Q: How does a small binder cover exposed hydrophobic side chains when loop backbone and charged residues lie right beside them? That is the problem on this formylmethanofuran dehydrogenase subunit E domain-containing protein from unclassified Candidatus Bathyarchaeota.

The target sequence is MKTAKSEINEELTSLIEKAADFHGHLGPFLVIGVRMGSSAKKVFNENAGESDELRVTARLPLLTPFSCILDGIQATTRCTVGNQKLRMENSQEKIAVYFEQENSDKTLRLHVNPKIIEYLKNRYSERASNEELAQEIASMPQSQLFIIEKR

The starting minibinder is NSPIDAGVELVESLEDKDEAQRELTKLYKDAAAFIRRLRKRIDEDPDLSKEEAAALQAEIDYAFDRFKSLAEKMKKKGVYISTEAFEFSAYGYN

A: It has to match both shape and polarity, since burying a polar group without a partner costs energy. All structures and binding effects here are inferred by computation, not measured.

Q: What does Y93F do in the binder's C-terminal loop?

A: It is predicted to be neutral, so the start remains the working design. Tyrosine touches target P65 and Y124; phenylalanine keeps only Y124, while the backbone of binder G92 gains a hydrogen bond to target N130. The hydroxyl appears dispensable.

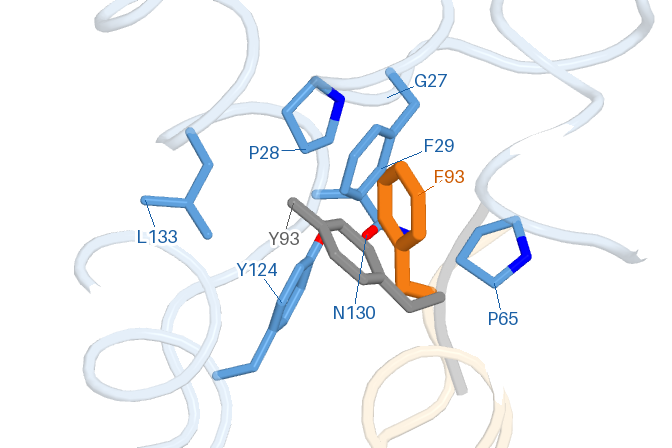
Y93F, with the old side chain gray, the new one orange and target residues, including P65, Y124 and N130, blue. In every panel, a dashed line is a polar contact in that particular model; a bond that most other predictions lack is treated as absent in the text.

Q: And Y28D, in helix 2?

A: Predicted affinity decreases sharply. Tyrosine lies against target L63 and hydrogen-bonds to the T64 backbone, whereas the aspartate design cannot be placed reliably. A short, charged side chain probably serves neither role.

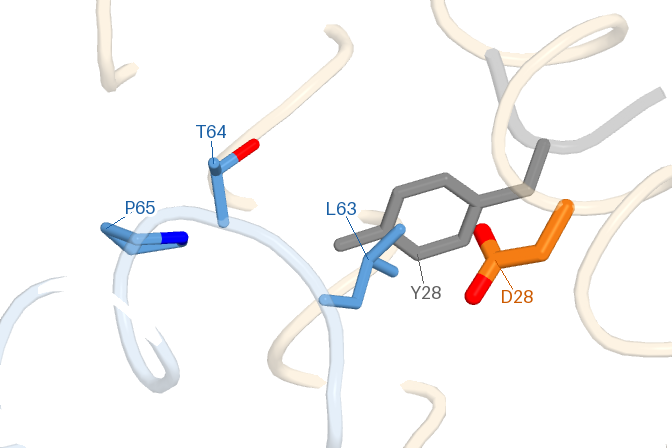
Y28D beside target L63, T64 and P65.

Q: How does S82F fare, in the loop before helix 4?

A: It scores below the working design. Serine fits against target P61 and Q92, and its backbone hydrogen-bonds to Q92. Phenylalanine leaves the binding geometry uncertain, perhaps because its ring crowds this spot.

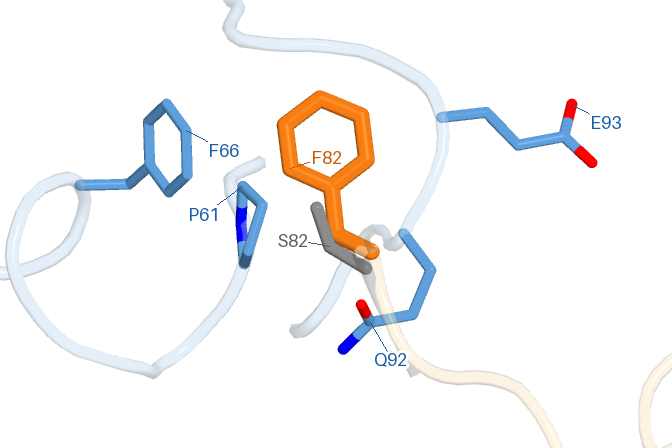
S82F with target P61, F66 and Q92.

Q: What about Y80P in the same loop?

A: It is predicted to strengthen binding and enters the working design. Both residues touch target Q92, so contacts do not explain the gain. Proline restricts the backbone and may hold the loop in a suitable shape.

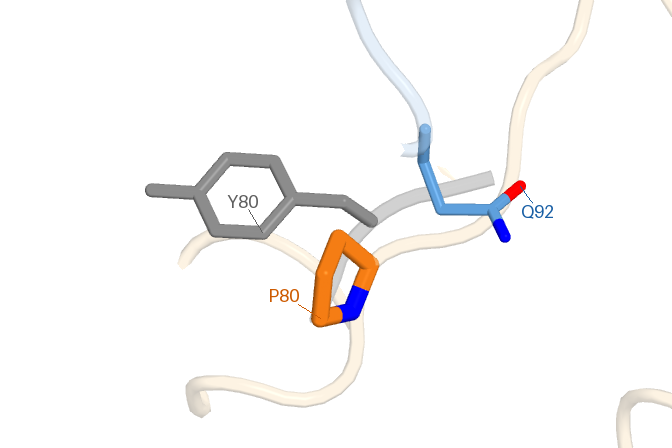
Y80P next to target Q92.

Q: What happens with N94L, at the C terminus?

A: Predicted affinity is about unchanged, and asparagine stays. Leucine keeps the contact with target H25, adds one with N130, and forms backbone hydrogen bonds to target F29 and N130. Extra contacts do not always bring an advantage.

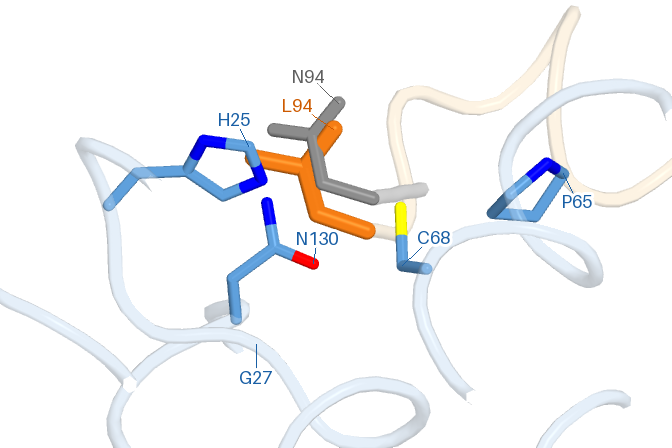
N94L near target H25 and N130.

Q: And A85K, in helix 4?

A: This is predicted to be strongly deleterious. Alanine rests against target F66, and with lysine no dependable arrangement of the complex emerges. The space may be too tight for a long side chain.

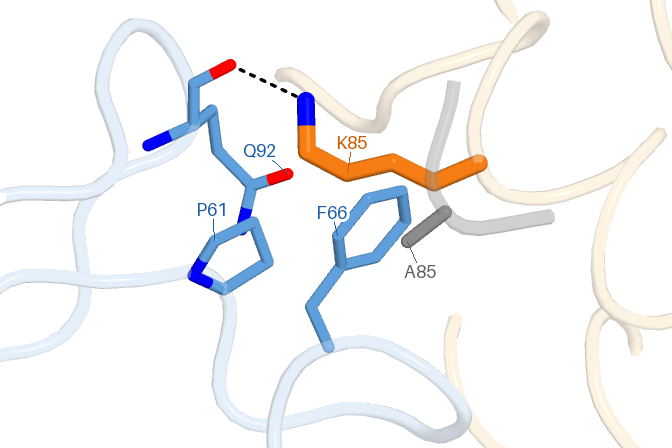
A85K with target P61, F66 and Q92.

Q: What does A85I do there?

A: It also scores far below the working design, with no trustworthy placement on the target. Isoleucine is uncharged and chemically suited to target F66, so size is the likelier shared problem.

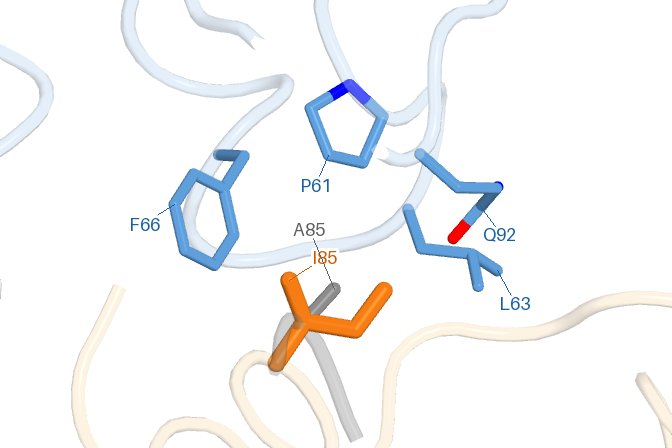
A85I among target P61, L63 and F66.

Q: How about E87D, further along that helix?

A: The mutation is predicted to destabilize the complex greatly. Glutamate makes a salt bridge with target K121, while the aspartate design has no clear binding mode. Aspartate keeps the charge but is one methylene shorter and less favorable in helices, so reach or helix stability may matter.

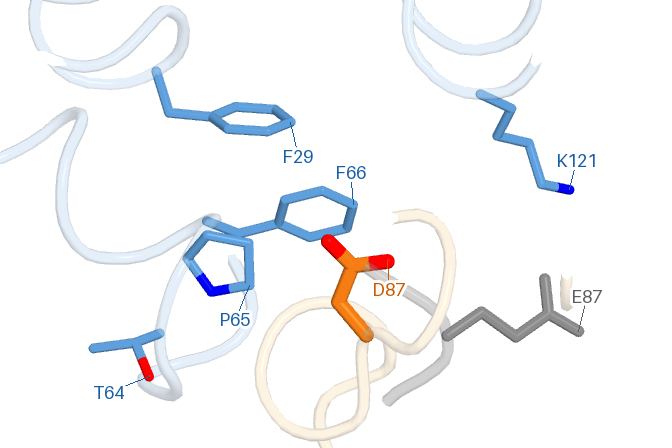
E87D laid onto the earlier design's pose, with target F66 and K121.

Q: What comes of R39L, in helix 2?

A: It scores level with the working design and is not kept. Arginine lies against target R127, positive beside positive; leucine hardly reaches it. Relief from repulsion may be offset by lost packing.

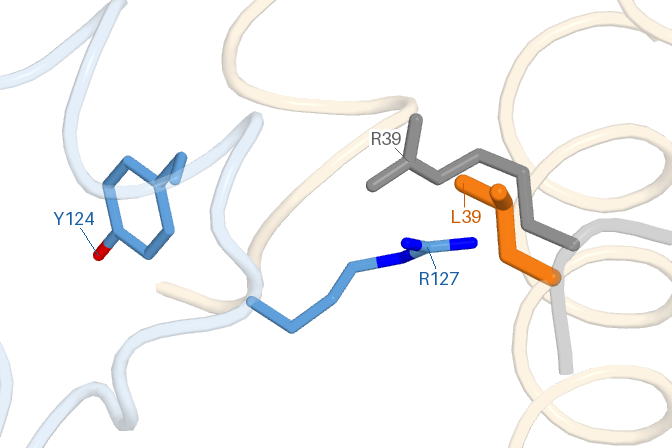
R39L near target Y124 and R127.

Q: And E84M, in helix 4?

A: The predicted effect is neutral, so glutamate stays. Either side chain touches target F66 and I117. Elsewhere, binder R39 and Y91 gain contacts with target S125 and binder E87 packs against target K121, but binder I81 loses target L63. These shifts may cancel.

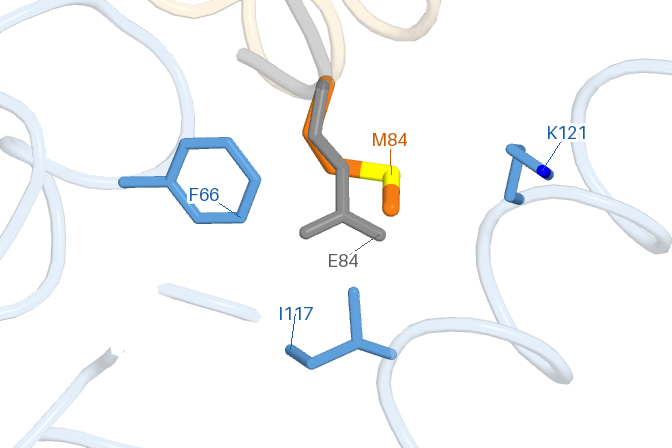
E84M with target F66, I117 and K121.

Q: What does Y93I do?

A: Predicted affinity increases greatly, and the mutation joins Y80P in the working design. Isoleucine keeps target Y124 and trades P65 for P28 and L133, while binder N94 gains contact with target N130. Since phenylalanine is neutral here, the benefit probably comes from the branched aliphatic shape more than from losing the hydroxyl.

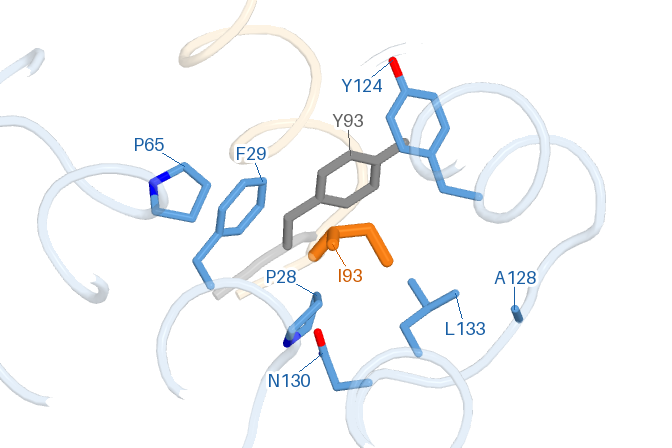
Y93I among target P28, P65, Y124 and L133.

Q: How does E87K compare?

A: It is predicted to weaken binding. The salt bridge to target K121 gives way to two neighboring positive charges, which presumably repel.

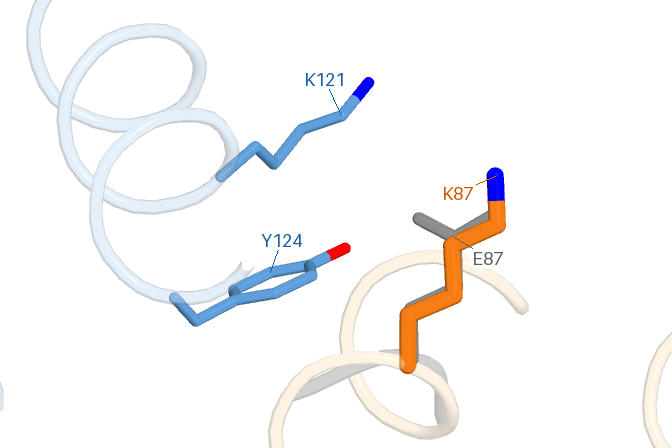
E87K beside target K121 and Y124.

Q: What about K29Y, in helix 2?

A: This mutation is predicted to be beneficial and is carried forward. Lysine has no persistent contact with the target. Tyrosine lies against target L63 and hydrogen-bonds to the T64 backbone, as binder Y28 does. A ring tipped with a hydroxyl seems to suit a loop offering both a hydrophobic side chain and polar backbone.

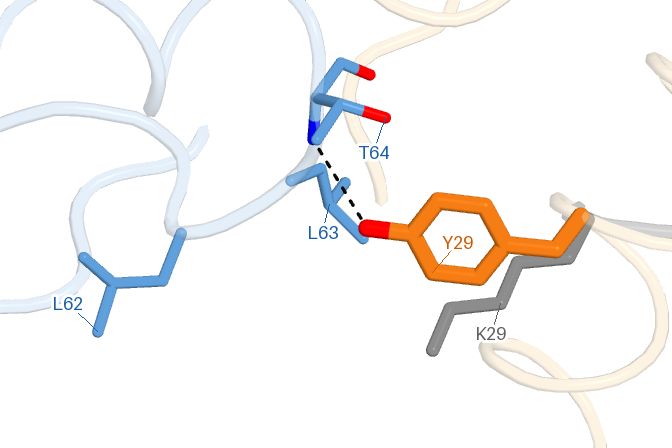
K29Y with target L62, L63 and T64.

Q: And E87F?

A: The design scores below the working design, in which glutamate now hydrogen-bonds to target Y124. Phenylalanine cannot make that bond and instead leans on target K121, while binder E84 loses its packing there. Together, the mutations at this position suggest a need for an acidic group with glutamate's reach.

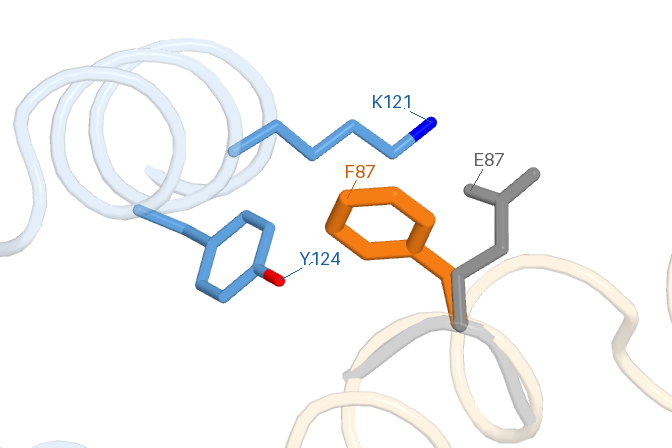
E87F beside target K121 and Y124.

Q: What does A85I do in the current working design?

A: It is again predicted to weaken binding severely. Isoleucine reaches target P61 and L63 as well as F66, but binder S82 loses its packing against target P61 and Q92, and binder K75 loses its salt bridge to target E93. The added bulk seems to pry neighboring contacts apart.

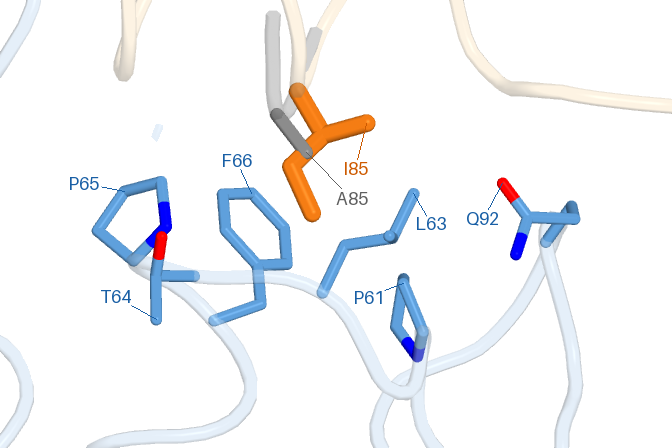
A85I among target P61, L63, F66 and Q92.

Q: Which design is best overall?

A: K29Y/Y80P/Y93I, which scores far above the start and has a confidently predicted interface.

Its sequence is NSPIDAGVELVESLEDKDEAQRELTKLYYDAAAFIRRLRKRIDEDPDLSKEEAAALQAEIDYAFDRFKSLAEKMKKKGVPISTEAFEFSAYGIN

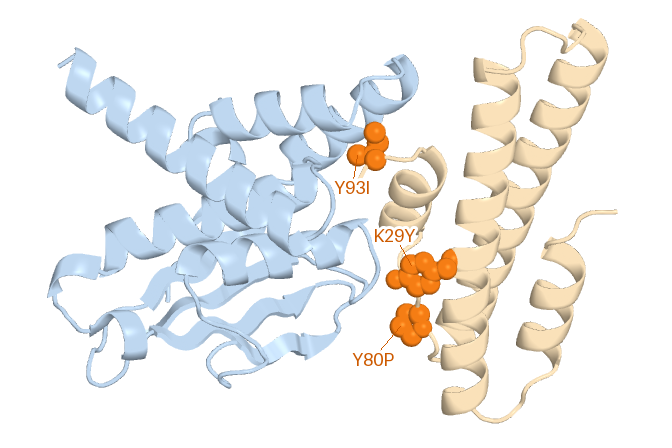
The whole final complex, target pale blue and binder pale orange, with the K29Y/Y80P/Y93I side chains as orange spheres.

Q: What does this target want from a binder?

A: The predictions favor a closely fitted hydrophobic center. Binder F88, which is never varied, sits among target F29, P65, F66, I117, L120, K121 and Y124, and the branched binder I93 extends the packing to target P28 and L133. Binder tyrosines at 28 and 29 suit the target loop at L63 and T64. On the binder they also favor proline at 80, small residues at 82 and 85, and glutamate at 87, near target K121 and Y124.

Binder positions 39, 84 and 94 each tolerate the one hydrophobic replacement tried, without predicted gain. The changes to avoid are bulk at 82 or 85, aspartate at 28, and shortening, reversing or removing the acidic side chain at 87.